Side-chain swaps in a nanobody against a bacterial TPM domain-containing protein

Target, the TPM domain-containing protein: MPEKLFSESDRGVIIAAIKAAERKTSGEIQVHIENHCSEDVMDRAAEVFETLKMHKTEERNAVLFYLAVEDHKFAVLGDIGINAVVPSDFWEKIKETMLFHFKKGEFTSGLSNAIEMSGKALQEHFPFENKGDINELPDEISFG

Starting nanobody: EVQLVESGGGLVQAGGSLRLSCVASGITIEDRLMAWYRQPPGNERDWVATIVDDSTDYADSVKGRFTVSRDNAKNTLYLQMNSLEPEDTATYYCWDARLNIWGQGTLVTVSS

The site is mostly helical. One stretch of the target presents nonpolar Val13, Ala16, Ala17 and Ala20 beside positive Lys19, Arg23 and Lys24. Another presents polar Glu106, Ser109, Ser112, Asn113 and Glu116. The binder's CDR2 loop mainly faces the first and its CDR3 loop the second.

All structures and binding effects here are computed, not measured. Numbering runs sequentially along each chain and follows no antibody scheme. Each mutant is made from the best design so far and compared with it, and swaps carry forward only where stated.

1. What does N100F do in CDR3? Prediction: The mutant is far less likely to bind, by the model. Binder Asn100 hydrogen-bonds to target Glu106 and rests against it and Ser109. With Phe100, the nanobody cannot be placed reliably, perhaps because the ring is too bulky for this polar spot.

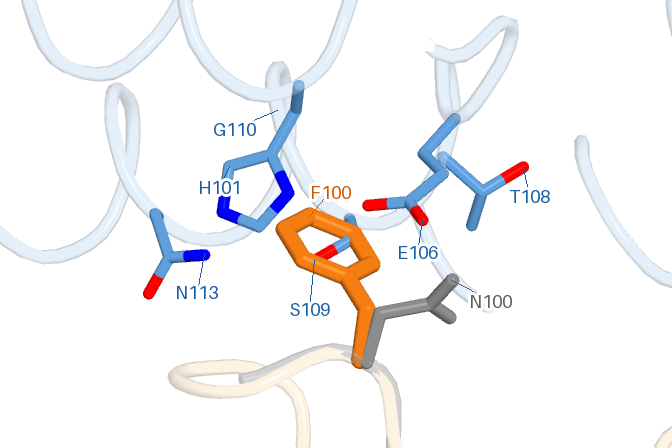
N100F is laid onto the earlier design's pose near target Glu106 and Ser109, with the old side chain gray, the new one orange and target residues blue. Here and below, any dashes link polar atoms that lie close in one sampled model; the description keeps to bonds found in a majority of the models.

2. How does the charge reversal D57R fare in CDR2? Prediction: It is predicted to be very harmful. Binder Asp57 touches target Ala16 and forms a salt bridge with Lys19, whereas the mutant finds no dependable position. Arginine plausibly repels that lysine.

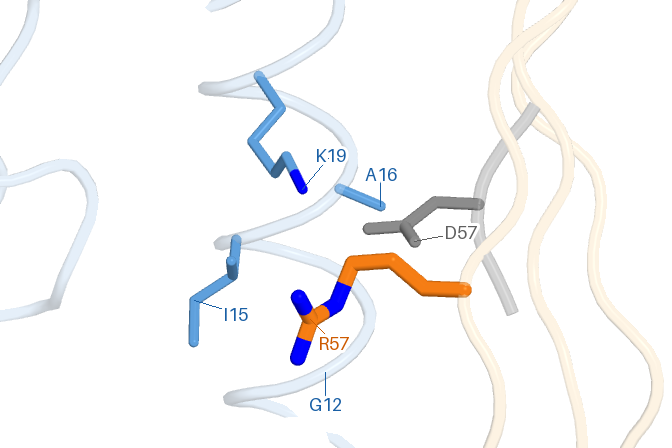
D57R is shown with target Ala16 and Lys19.

3. What follows from lengthening a CDR2 acid with D53E? Prediction: Binding is more likely, by the model, and the swap is kept. Binder Asp53 pairs with target Lys24 and Lys120, but Glu53 has no lasting partner, and binder Arg98 now lies near the like charge of target Lys120. These contacts do not explain the gain.

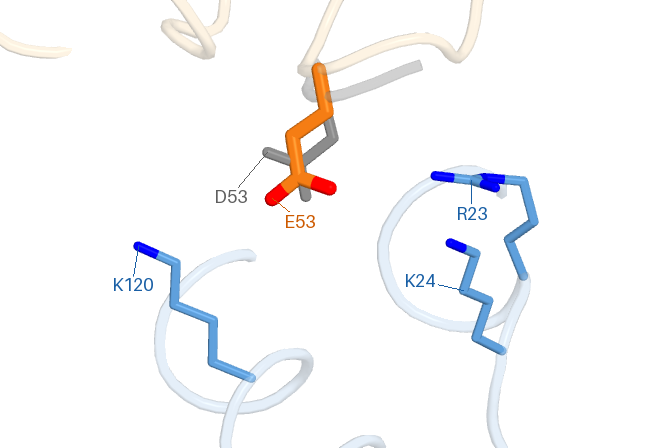
D53E is shown with target Arg23, Lys24 and Lys120.

4. Does the same lengthening matter in D57E? Prediction: The swap is predicted to be helpful and carries forward. Binder Glu57 retains the contact with target Ala16 and the salt bridge to Lys19, and now also lies against that lysine. The extra methylene probably gives a closer fit.

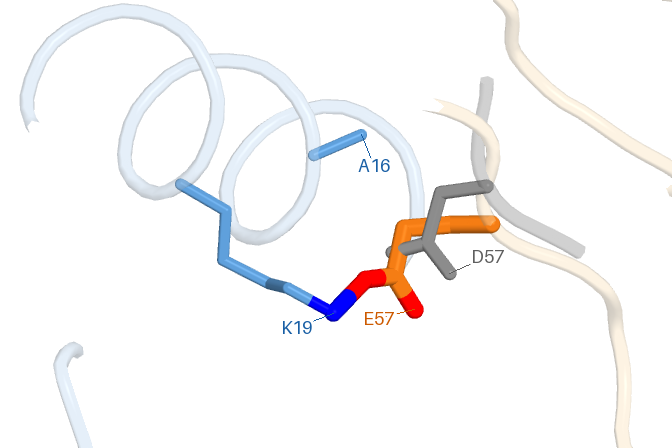
D57E appears beside target Ala16 and Lys19.

5. What about a longer amide, N100Q? Prediction: By the model, this mutant is much less likely to bind. Binder Asn100 fits against target Glu106 and Ser109, while Gln100 yields no trustworthy placement. Since the amide is preserved, length seems to be the problem.

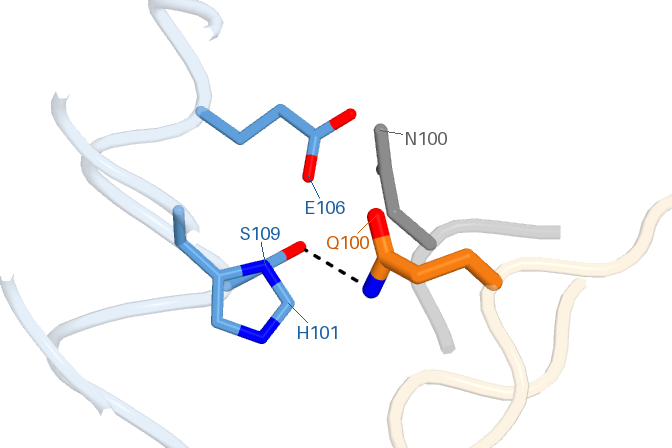
N100Q appears beside target His101, Glu106 and Ser109.

6. What happens when A97S adds a hydroxyl to CDR3? Prediction: The mutant is more likely to bind, by the model, and becomes the best design so far. Binder Ser97 preserves the backbone hydrogen bonds to target Ser109 and Asn113 and adds a hydrogen bond to Ser112, a plausible source of the gain.

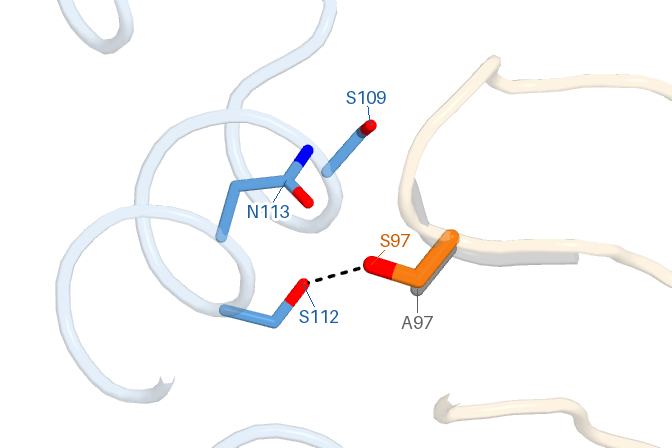
A97S is drawn with target Ser109, Ser112 and Asn113.

7. How does R98W affect CDR3? Prediction: It is predicted to be harmful. Binder Arg98 forms a salt bridge with target Glu116, despite the nearby Lys120. Trp98 hydrogen-bonds to Glu116 instead, lies against target Thr97, Asn113 and Met117, and shifts a backbone hydrogen bond from Asn113 to His101. The added contact apparently cannot replace the charge pair.

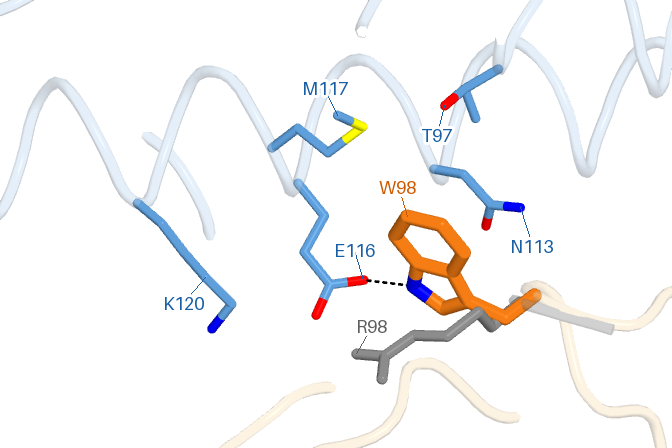
R98W is drawn with target Thr97, Asn113, Glu116 and Met117.

8. What is the joint effect of S55V+T56I+N100S? Prediction: The combination is predicted to be helpful, and all three swaps stay. Binder Ser55 hydrogen-bonds to target Arg23, whereas Val55 nestles among Ala16, Lys19, Ala20 and Arg23, whose methyl groups and hydrocarbon stems suit a nonpolar neighbor. Binder position 56 makes no persistent contact either way, and Ser100 touches target Glu106 but gives up the hydrogen bond and the Ser109 contact. Target Val13 trades binder Tyr37 for Leu33 and Thr50, and binder Val52 meets target Ala16. Better packing may explain the gain, but no single swap can be credited.

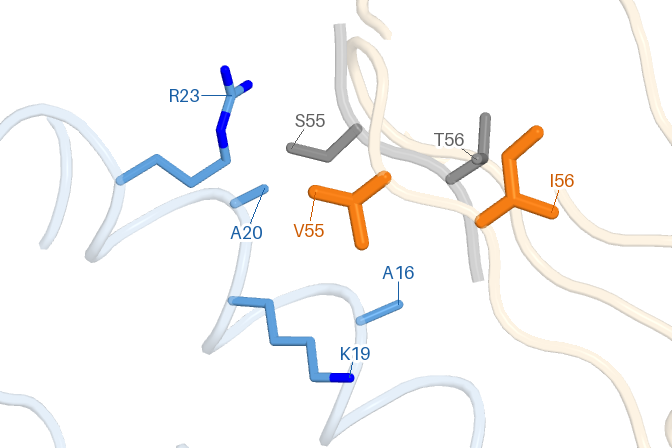
S55V+T56I is shown with target Ala16, Lys19, Ala20 and Arg23.

9. Does one more carbon, V55I, make a difference? Prediction: The swap is predicted to be harmless but no better, so valine stays. Binder Ile55 still touches target Lys19, Ala20 and Arg23 but loses Ala16, so its extra bulk finds no new partner.

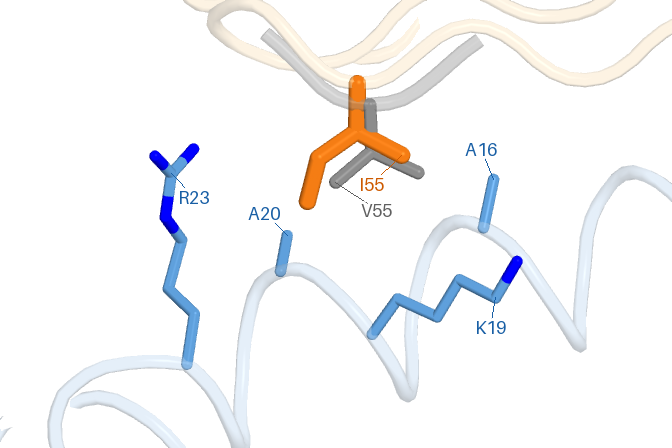
V55I appears with target Ala16, Lys19, Ala20 and Arg23.

10. What does L33F do in CDR1? Prediction: Binding becomes less likely, by the model. Like leucine, binder Phe33 covers target Val13 and Ala17, and it also reaches Ser112. However, binder Thr50 loses target Val13 and binder Val55 loses target Ala16, suggesting that the ring disturbs neighboring packing.

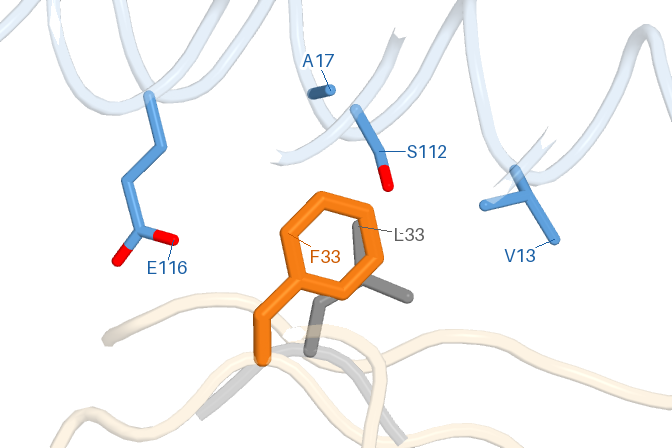
L33F is drawn with target Val13, Ala17 and Ser112.

11. How does L33N+D54Y+R98L fare? Prediction: Together these swaps are predicted to be very harmful. Binder Asn33 loses target Val13 and only grazes Ala17 and Ser112. Binder Tyr54 and Leu98 forfeit the salt bridges to target Arg23 and Glu116, respectively. New links, including a salt bridge from binder Glu53 to target Lys24, seem not to compensate. The blame cannot be assigned to one swap.

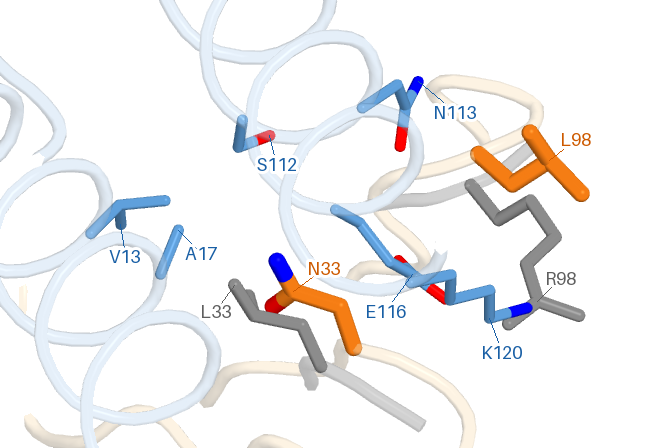
L33N+R98L is shown with target Val13, Ala17, Asn113 and Glu116.

12. What comes of placing an acid in CDR3 with S97D? Prediction: The mutant is less likely to bind, by the model. Binder Asp97 hydrogen-bonds to target Ser109, Ser112 and Asn113, but the backbone bonds made by Ser97 disappear. Binder Thr50 and Trp95 leave target Val13, and binder Asp60 gains a backbone hydrogen bond to target Glu8 while nearing its like charge. Accommodating the acid may shift the whole interface.

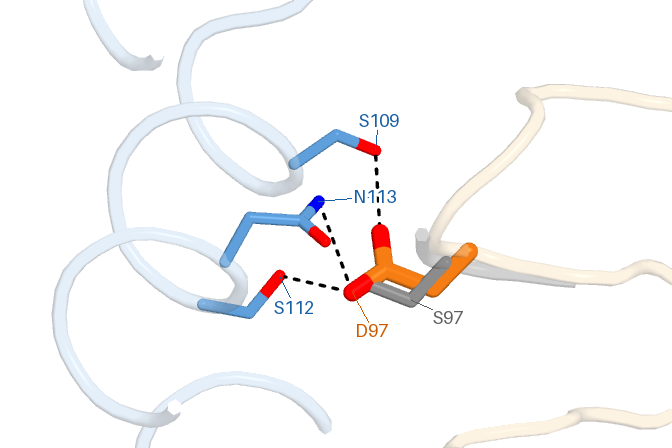
S97D appears with target Ser109, Ser112 and Asn113.

13. And a ring at that position, S97H? Prediction: Binding is about equally likely, by the model, and serine stays. Binder His97 preserves serine's hydrogen bonds and also leans on target Ser112, Asn113 and Glu116. There seems to be room here, but little reward for filling it.

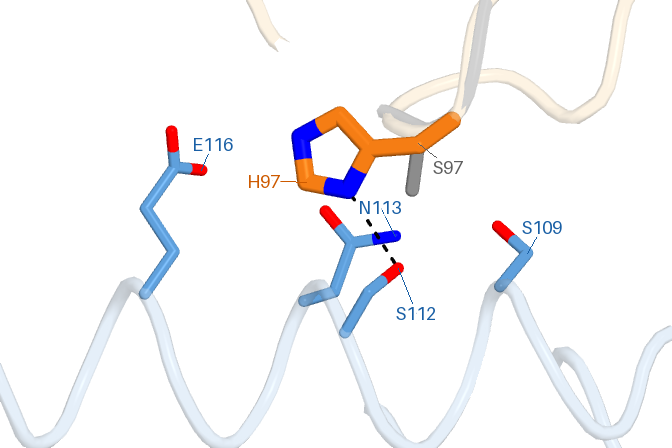
S97H is drawn with target Ser109, Ser112, Asn113 and Glu116.

14. What is the net effect of E57Y+S97G+S100A? Prediction: The set is predicted to be harmless, with no clear gain, and is not kept. Binder Tyr57 gives up the salt bridge but lies across target Ile15, Ala16 and Lys19. Binder Gly97 retains only the backbone bond to target Ser109, binder Ala100 still touches target Glu106, and binder Val55 loses target Ala16. Gains and losses may cancel.

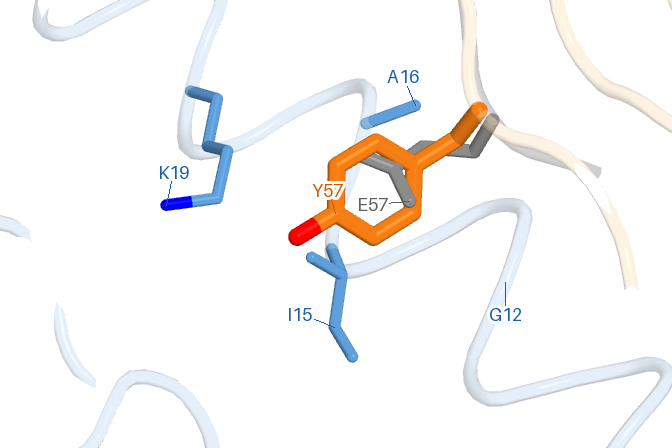
E57Y is shown with target Ile15, Ala16 and Lys19.

15. What happens when D54Q removes a CDR2 charge? Prediction: By the model, the mutant is about as likely to bind, and aspartate stays. The salt bridge from binder Asp54 to target Arg23 gives way to a hydrogen bond and close packing, which appear to serve as well.

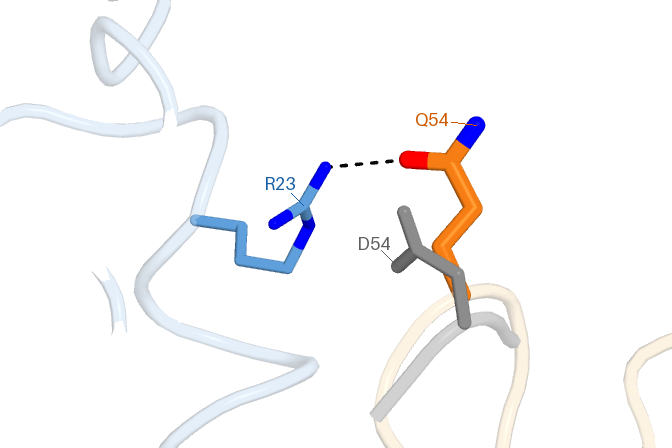
D54Q appears beside target Arg23.

The best design overall carries D53E+S55V+T56I+D57E+A97S+N100S and is, by the model, far more likely to bind than the starting nanobody, with a confidently predicted interface.

Final nanobody: EVQLVESGGGLVQAGGSLRLSCVASGITIEDRLMAWYRQPPGNERDWVATIVEDVIEYADSVKGRFTVSRDNAKNTLYLQMNSLEPEDTATYYCWDSRLSIWGQGTLVTVSS

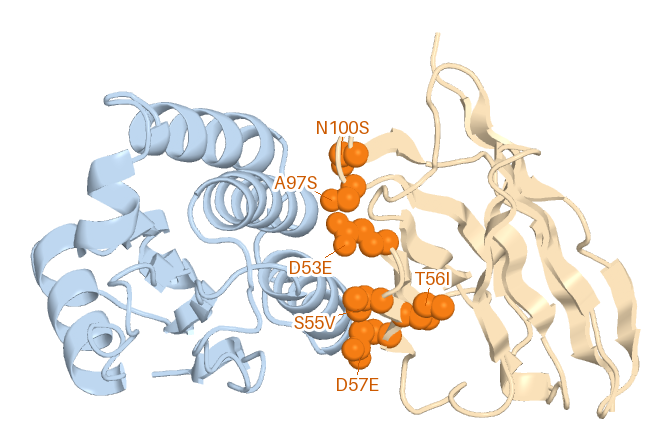
The whole final complex shows the target in pale blue and the binder in pale orange, with side chains that differ from the start as orange spheres.

Against this target, the predictions favor covering Val13, Ala16, Ala17 and Ala20 with the binder's Leu33, Thr50, Val52, Trp95 and a valine or isoleucine at 55. Around that patch, they favor binder Glu57 opposite target Lys19, binder Arg98 opposite target Glu116, and aspartate or glutamine at binder 54 for target Arg23. Glutamate is preferred to aspartate at binder 53, for no evident reason. In CDR3, they favor serine or histidine at 97 and a compact residue at 100. The binder choices they advise against are phenylalanine at 33, arginine at 57, aspartate at 97, tryptophan at 98, and phenylalanine or glutamine at 100.